The target was a pyridoxamine 5'-phosphate oxidase family protein from Alphaproteobacteria. Its site combined a helical surface, neighbouring strands bearing several tryptophans, and the loops around them. The binder was a nanobody (VHH). All structures and binding outcomes described here were computed, and none was tested by experiment.

Target sequence: MTDLSQPDRLDDLVNHIQFRLAAAVSDYSAPWRTPMLATIADGGSTPTLRTVVIRTVDSIAGCVRIYTDRRSDKIGQIADCSAVELGFWDPSASEQLRVAGRAQILTNADAVDTAWAGLRPEARLIYRSATVSGAPLDAATPILPDAGGRDVFTVIEIRWERWDWLWLDQHSHHRARIHWSTDGERRAEWIVP

Starting nanobody sequence: QVQLVESGGGLVQSGDSLRLSCTASGRSLRYFTRGWYRQAPGKRRELVADINPAGKTNYADSVKGRFTISRDNTKDTVYLQMNSLKPEDTAVYYCNAGKSFMPGGYWGKGTQVTVSS

Backbone model:
């Protein structure tokens, strides 16, 4: 029979989620590799969304990193309001994760240089564009001195504070919430789907 | 809905080998720990082996060195290779997904393995 109230089951769920987040980094076909990132615009009044790629996961520090272009709207939005949420969806498993947390634009040059050096040359080409995603197509953009693209390459680190996990099934949905405190403790609970 | 279907059970003689399969349908269970349990008449259901999504395996002491669990994520199938079978391995073998963390887990209906001396 079931022992759903056992603490070990929620610990095993946390391990499952951590495995899937790690797989999002290493497996280019993993559905959780390309979540939606929500940021806040307009002085805290407007949600905005876009797809991002999970580049690293550090389960000890409790964070993920994504790469972006410093000219993008999300950079200014995060600078004004660091609260963010990532939404992961796997349609083949019908499994959702929402990760709420705080975003920080990395300023450590060595960390950003290491991330840049780790990109394939092909992946660097997007950062050499004179045009920025979302700009009017026919607009003349300033000439950007783009020797390599490094000067616009940016790393965002998102430290997670809460996970909301949902598994959808025709007969039985399951949902759990995991809170991550700053002192390293976590609290996990089954919740109504 | 998730369905787990076991196959490969049967009657064999002591010392023989047998391979069980468990195929999942309805949803991908690629990222779930998959396992085999067994229940002999009059006994409680016990873990035989499990395998996590990364391929790390865990075995009951009574089967170590004789049984091997493996998985093929492209087919959503988990296997139990059972070598050097003994009469005490006689049981209904059930496959499972998600028991360790999913409320209720998913279970197959079981396949009978009978080992005669």
């Amino acid at each position: 029979m079931t022992d759903l109230s056992q603490p070990d089951r929620l610990d095993d769920l946390v391990n499952h989620i951590q495995f899937r987040l790690a797989a999002a980094v290493s497996d280019y076909s993993a559905p959780w590799r390309t979540p939606m990132l929500a940021t806040i615009a307009d002085g805290g009044s407007t949600p905005t969304l876009r797809t991002v790629v999970i580049r690293t996961v550090d389960s000890i520090a409790g964070c993920v990193r994504i790469y972006t272009d410093r000219r993008s709207d999300k950079i200014g939005q995060i600078a004004d309001c660091s609260a963010v949420e990532l939404g992961f969806w796997d349609p083949s498993a019908s499994e959702q994760l929402r990760v709420a947390g705080r975003a920080q634009i990395l300023t450590n040059a060595d960390a950003v240089d290491t991330a840049w050096a780790g990109l394939r040359p092909e992946a660097r080409l997007i950062y050499r564009s004179a045009t920025v995603s979302g700009a009017p197509l026919d607009a003349a953009t300033p000439i950007l001195p783009d020797a390599g693209g490094r000067d616009v390459f940016t790393v965002i680190e998102i430290r997670w504070e809460r996970w909301d996990w949902l598994w959808l099934d025709q007969h039985s949905h399951h949902r759990a919430r995991i809170h991550w405190s700053t002192d390293g403790e976590r609290r996990a609970e089954w919740i109504v789907p | 809905q998730v369905q787990l279907v076991e196959s490969g059970g049967g009657l064999v003689q002591s010392g023989d080998s047998l391979r069980l399969s468990c195929t999942a349908s309805g949803r991908s269970l690629r990222y779930f720990t998959r396992g085999w349990y067994r229940q002999a008449p009059g006994k409680r259901r016990e873990l035989v082996a499990d395998i996590n999504p990364a391929g790390k395996t865990n075995y009951a002491d009574s089967v170590k060195g004789r049984f091997t669990i493996s998985r093929d994520n492209t087919k959503d199938t988990v296997y139990l290779q059972m070598n050097s079978l003994k009469p005490e391995d006689t049981a209904v073998y059930y496959c499972n997904a998600g028991k360790s963390f999913m409320p209720g887990g998913y279970w197959g209906k079981g396949t009978q393995v009978t080992v005669s001396s």

Residues were numbered sequentially along each chain, without an antibody numbering scheme. In the starting model, the binder's CDR1 loop reached target His16, Phe19, Arg20, Asp27, Ser92 and Ala93, while CDR2 rested on target Phe19. CDR3 spanned helical target residues such as Asp12 and Leu13 and the aromatic strand residues Trp165, Trp167, His174 and Trp190. Each mutant was compared with its parent, the best design at that point.

Introduced into the starting design, Tyr31→Leu + Gly104→Leu produced a predicted loss in binding. In CDR1, Tyr31 had packed against target Phe19 and Arg20 and made a backbone hydrogen bond to His16, whereas leucine kept only the Arg20 contact. In CDR3, Gly104 had grazed target Thr2 and Leu4, and its replacement lay against His171. The pose shifted, and binder Ser28 lost its hold on target Ser92. Binder Arg30 gained a salt bridge to target Asp90 but also approached the like charge of Arg20. Neither edit could be blamed alone.

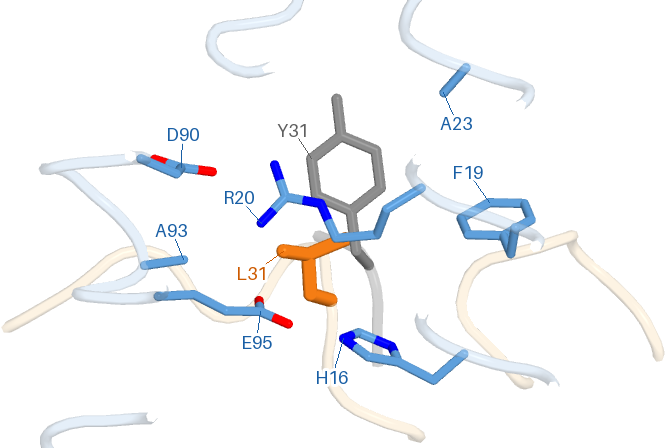
Tyr31→Leu is shown near target His16, Phe19 and Arg20, with the old side chain gray, the new one orange and target residues blue. Here and below, any dashes link polar atoms that lie close in one sampled model; the description keeps to bonds found in a majority of the models.

Against the same parent, Tyr31→Ala + Gly104→Leu was predicted to leave a far poorer binder. No reliable pose emerged. This mutant differed from the previous one only at position 31, which suggested that a methyl group could not supply even the partial packing that leucine had retained on target Arg20.

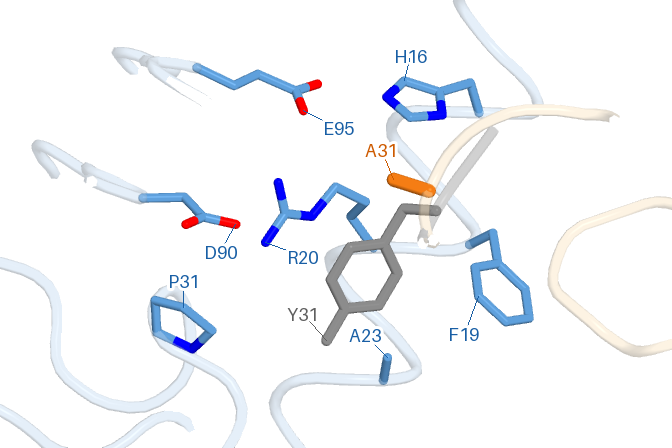
Tyr31→Ala is overlaid on the parent's pose beside target His16, Phe19 and Arg20.

Once Ser28→Ile + Tyr31→Asp was introduced, the nanobody became a much weaker binder in the prediction. Ser28 in CDR1 had rested on target Ser92, with a hydrogen bond joining their backbones. The mutant could not be placed with confidence. Exchanging the ring beside target Phe19 for a short, charged group was a plausible cause, although the bulkier Ile28 may have contributed.

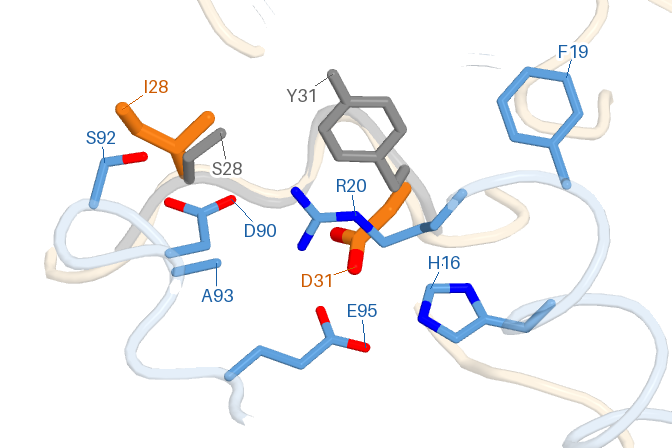
Ser28→Ile + Tyr31→Asp is overlaid on the parent's pose near target Phe19, Arg20, Ser92 and Ala93.

In silico, Met102→Leu raised affinity for the target. This CDR3 methionine had lain against target Trp165, Trp167 and His174, and leucine kept the contacts with Trp167 and His174. No new contact explained the gain, though a less flexible hydrophobic side chain may have been easier to settle on these rings. The edit was carried forward.

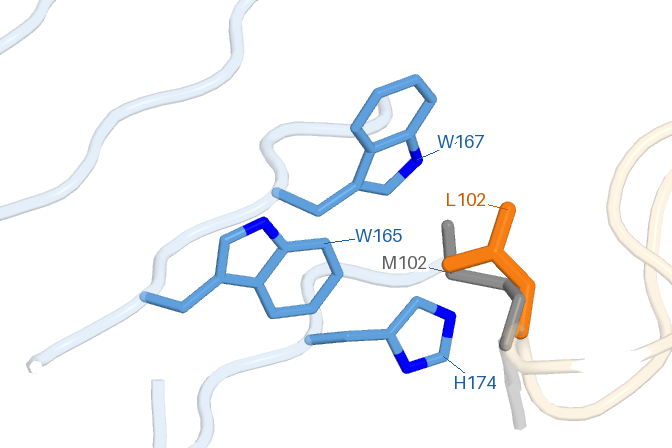
Met102→Leu is shown with target Trp165, Trp167 and His174.

For Arg27→Pro, the computed verdict was a roughly equivalent binder, and the edit was not kept. In the new parent, Arg27 of CDR1 hydrogen-bonded to the backbones of target Ala93 and Leu168, formed a salt bridge with Asp169, and lay along Ala93, Trp167 and Asp169. Proline gave up the polar bonds but fitted against Ala93, Ser94 and Trp167. Binder Val2 also gained a backbone hydrogen bond to target Asp169, and binder Ser28 met target Ala93, which may together have offset the losses.

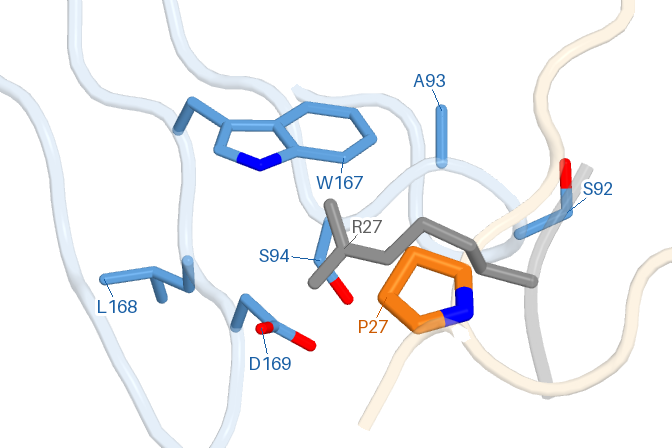
Arg27→Pro is shown with target Ala93, Ser94, Trp167, Leu168 and Asp169.

Arg30→Gly seemed to hurt modelled binding. The CDR1 arginine had formed a salt bridge with Asp27 in a target loop, while glycine made no lasting contact. Removal of that charge pair was the simplest explanation, perhaps compounded by a more flexible backbone.

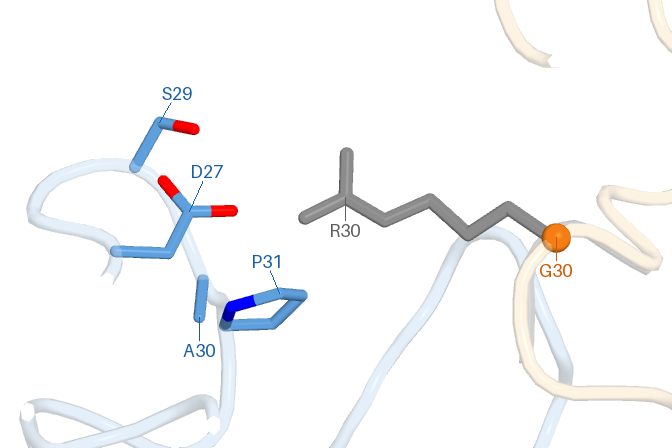
Arg30→Gly is shown with target Asp27, Ser29, Ala30 and Pro31.

Placed in the parent, Ser100→Asp brought a loss in predicted binding. Both side chains at this CDR3 position sat against target Asp12, so the edit probably brought negative charges unfavourably close. Elsewhere, binder Leu29 lost its packing against target Trp167.

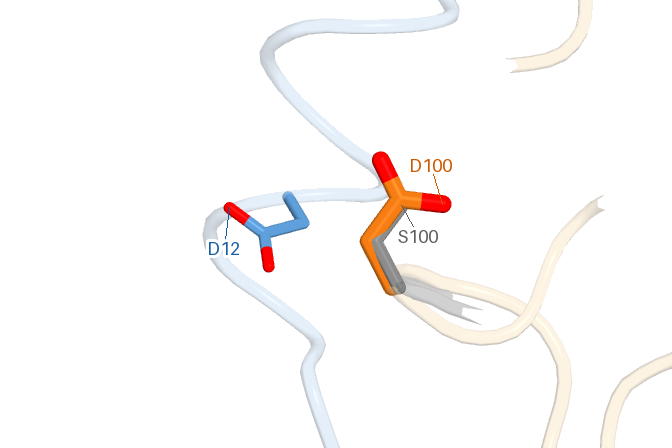
Ser100→Asp is shown beside target Asp12.

Relative to the parent, Tyr31→Ile was predicted to give a far poorer binder. Tyrosine had engaged target His16, Phe19 and Arg20, but the mutant had no dependable pose. As a lone edit, it showed that a change at position 31 was sufficient for a large loss. Hydrophobicity alone apparently could not replace the reach and flat face of the ring.

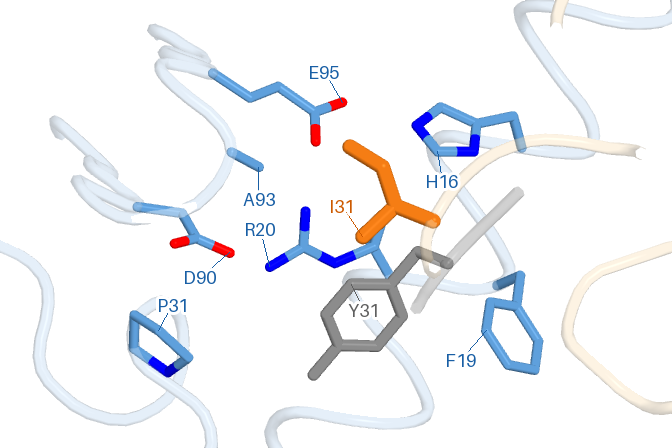
Tyr31→Ile is shown near target His16, Phe19 and Arg20.

With Tyr31→Lys in place, the nanobody became a much weaker binder by computation. Again, no trustworthy arrangement replaced the tyrosine's contacts with the target helix. Lysine offered length without an aromatic surface, and its positive charge may have been repelled by target Arg20.

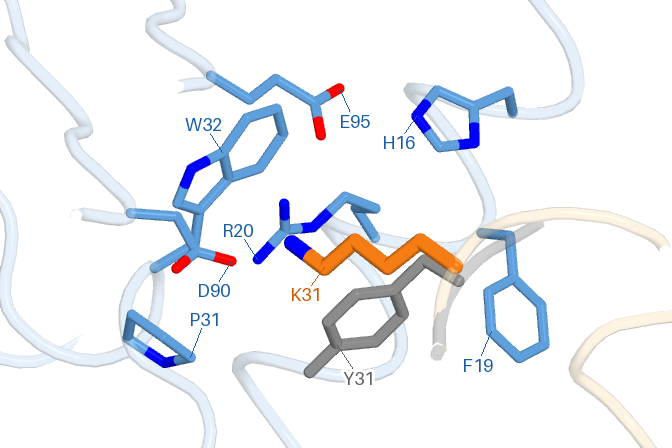
Tyr31→Lys is overlaid on the parent's pose near target His16, Phe19, Arg20 and Asp90.

In silico, Pro103→Asp lowered affinity. The CDR3 proline had nestled against target Leu4, His174 and Trp190, whereas aspartate only brushed Arg9 and His174. Binder Arg27 also lost its hydrogen bond to the backbone of target Ala93. This largely nonpolar patch probably suited a compact ring better than a carboxylate, and proline may also have held the loop in shape.

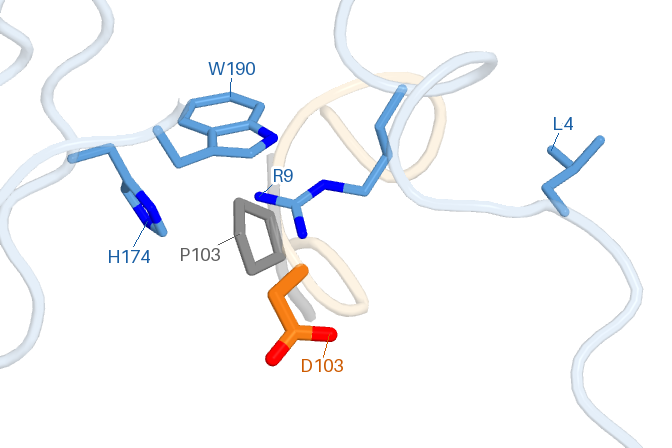
Pro103→Asp is shown with target Leu4, Arg9, His174 and Trp190.

The Leu29→Ile mutant was computed to be an impaired binder. Leu29 in CDR1 had touched target Trp167, and isoleucine found no stable partner. Binder Arg27 lost its Trp167 contact and its hydrogen bond to target Ala93, and binder Tyr31 lost its bond to target His16. New interactions, from binder Val2, Arg27 and Lys99 to target Gln170, Ser94 and Trp167 respectively, did not make up the difference. Branching nearer the backbone may have disturbed the seating of CDR1.

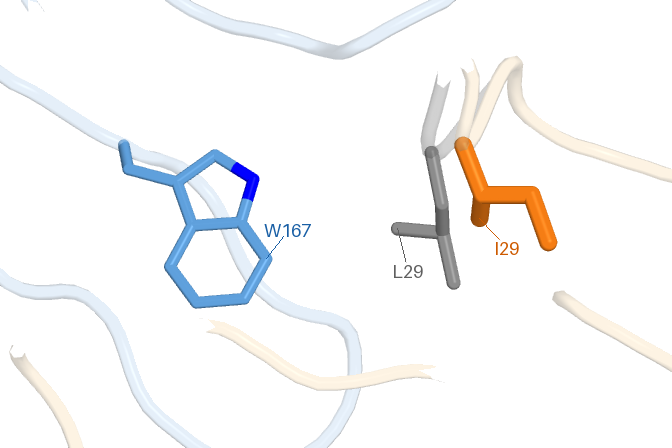
Leu29→Ile is shown beside target Trp167.

Lys99→Leu + Gly104→His appeared to help predicted binding. Neither CDR3 residue had held a steady contact in the parent, and the replacements made only glancing ones, Leu99 with target His16 and Trp167, and His104 with target Asp3. The pose shifted, however. Binder Ser100 gained a hydrogen bond to target Asp12, and binder Phe101 extended its packing to target Arg9 and Trp190. In exchange, binder Leu29 left target Trp167, while binder Tyr31 and Phe32 lost their contacts with target His16. The benefit may have come from a better-seated CDR3, but it could not be assigned to either edit. Both were carried forward.

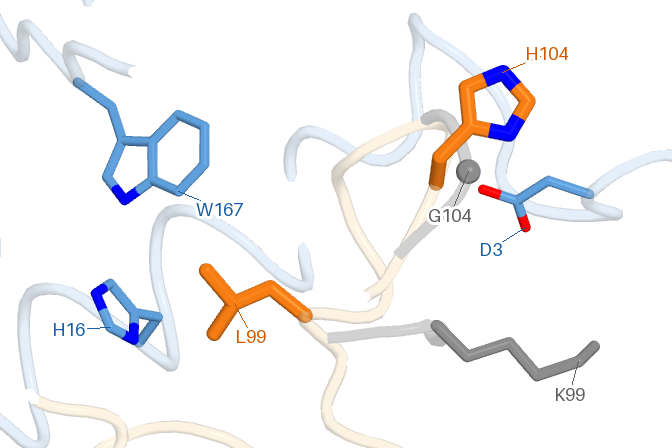
Lys99→Leu + Gly104→His is shown near target Asp3, His16 and Trp167, with the earlier binder overlaid on the new pose.

Introduced into this parent, Thr57→Ala produced essentially no net change in predicted binding. Neither threonine nor alanine at this CDR2 position engaged the target, consistent with a location outside the interface. The parent was retained.

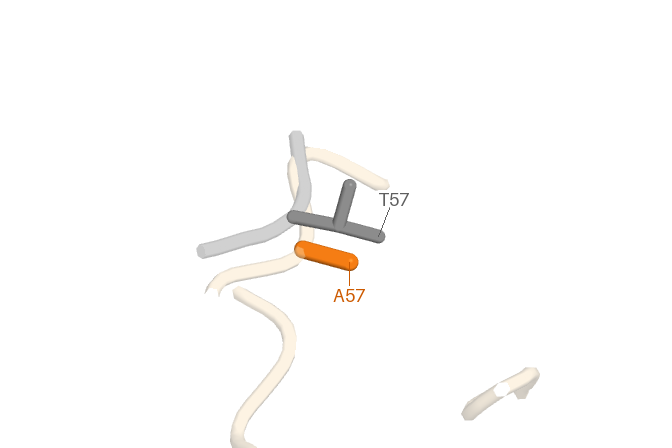
Thr57→Ala is shown with no target residue close enough to be drawn.

Against the parent, Arg27→Phe was expected to leave a far poorer binder. Arginine had bonded to the backbones of target Ala93 and Leu168 and paired with Asp169, and the mutant yielded no reliable pose. Because proline had been tolerated in an earlier parent, loss of those bonds was unlikely to be the whole cause. The large, rigid phenyl group may not have fitted beside target Ala93 and Trp167.

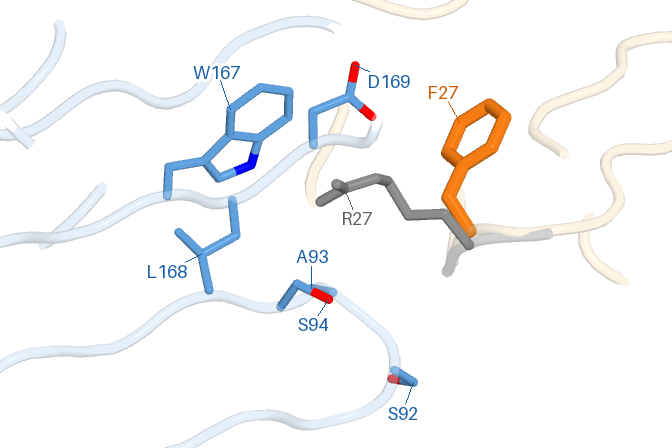
Arg27→Phe is overlaid on the parent's pose near target Ala93, Trp167, Leu168 and Asp169.

Once Tyr31→Gln was made, modelled binding became much weaker. In this parent, tyrosine still lay against target Phe19 and Arg20 but no longer bonded to His16. The glutamine mutant could not be positioned reliably. Even a neutral polar replacement thus fell short, again pointing to ring packing as the likely contribution of Tyr31.

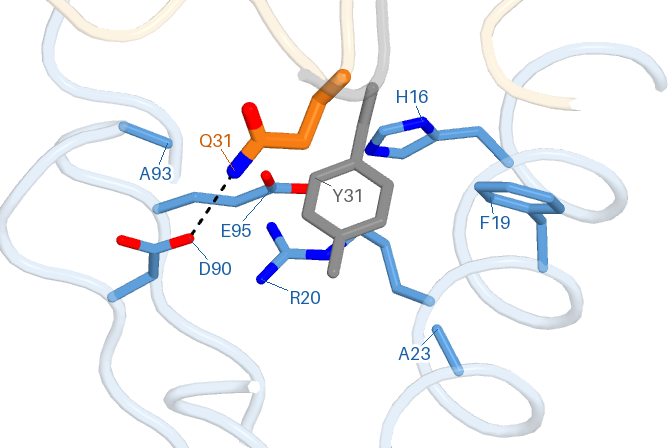
Tyr31→Gln is shown near target His16, Phe19, Arg20 and Ala23.

In silico, Phe32→Thr raised affinity. The CDR1 phenylalanine had only skimmed target Trp167 in this parent, and threonine made no persistent contact. The gains appeared in CDR3, where Leu99 now packed against target His16 and Leu102 against target Trp165. Removing a bulky, little-used ring may have given these leucines room to settle. The edit was kept.

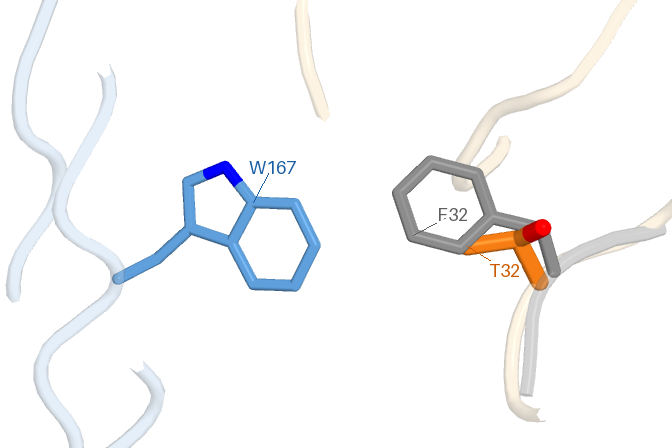
Phe32→Thr is shown beside target Trp167.

The best design overall therefore carried Phe32→Thr + Lys99→Leu + Met102→Leu + Gly104→His. It was predicted to bind far better than the starting nanobody, and its interface was modelled with confidence.

Final nanobody sequence: QVQLVESGGGLVQSGDSLRLSCTASGRSLRYTTRGWYRQAPGKRRELVADINPAGKTNYADSVKGRFTISRDNTKDTVYLQMNSLKPEDTAVYYCNAGLSFLPHGYWGKGTQVTVSS

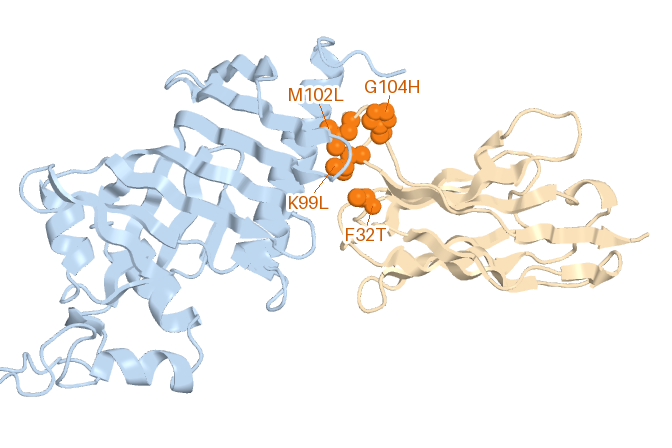
The whole final complex is shown with the target pale blue, the binder pale orange and the side chains that differ from the start as orange spheres.

Taken together, the predictions favoured a largely hydrophobic CDR3 laid across the target's helix and aromatic strands. Binder Phe101 lay at its centre, against target Arg9, Asp12, Leu13, His16, Trp165 and Trp190, although it was never varied. Around it, the favoured design had Leu99 on target His16 and Trp167, Leu102 on Trp165, Trp167 and His174, and Pro103 on Leu4 and His174. A small, neutral hydrogen-bonding side chain at binder position 100 suited target Asp12. Leu99 and His104 were supported only as a pair.

In CDR1, the predictions favoured tyrosine at position 31 against target Phe19 and Arg20, arginine at 30 opposite target Asp27, and leucine over isoleucine at 29. Position 27 accepted arginine, which paired with target Asp169, or compact proline. Threonine was preferred to phenylalanine at 32 in the shifted pose. Binder Ser28 on target Ser92, binder Pro53 and Ala54 on target Phe19, and binder Tyr106 on target Asp169 completed the interface but were not tested individually. The changes to avoid, by prediction, were non-aromatic replacements for Tyr31, phenylalanine at 27, removal of the Arg30 side chain, and aspartate at 100 or 103.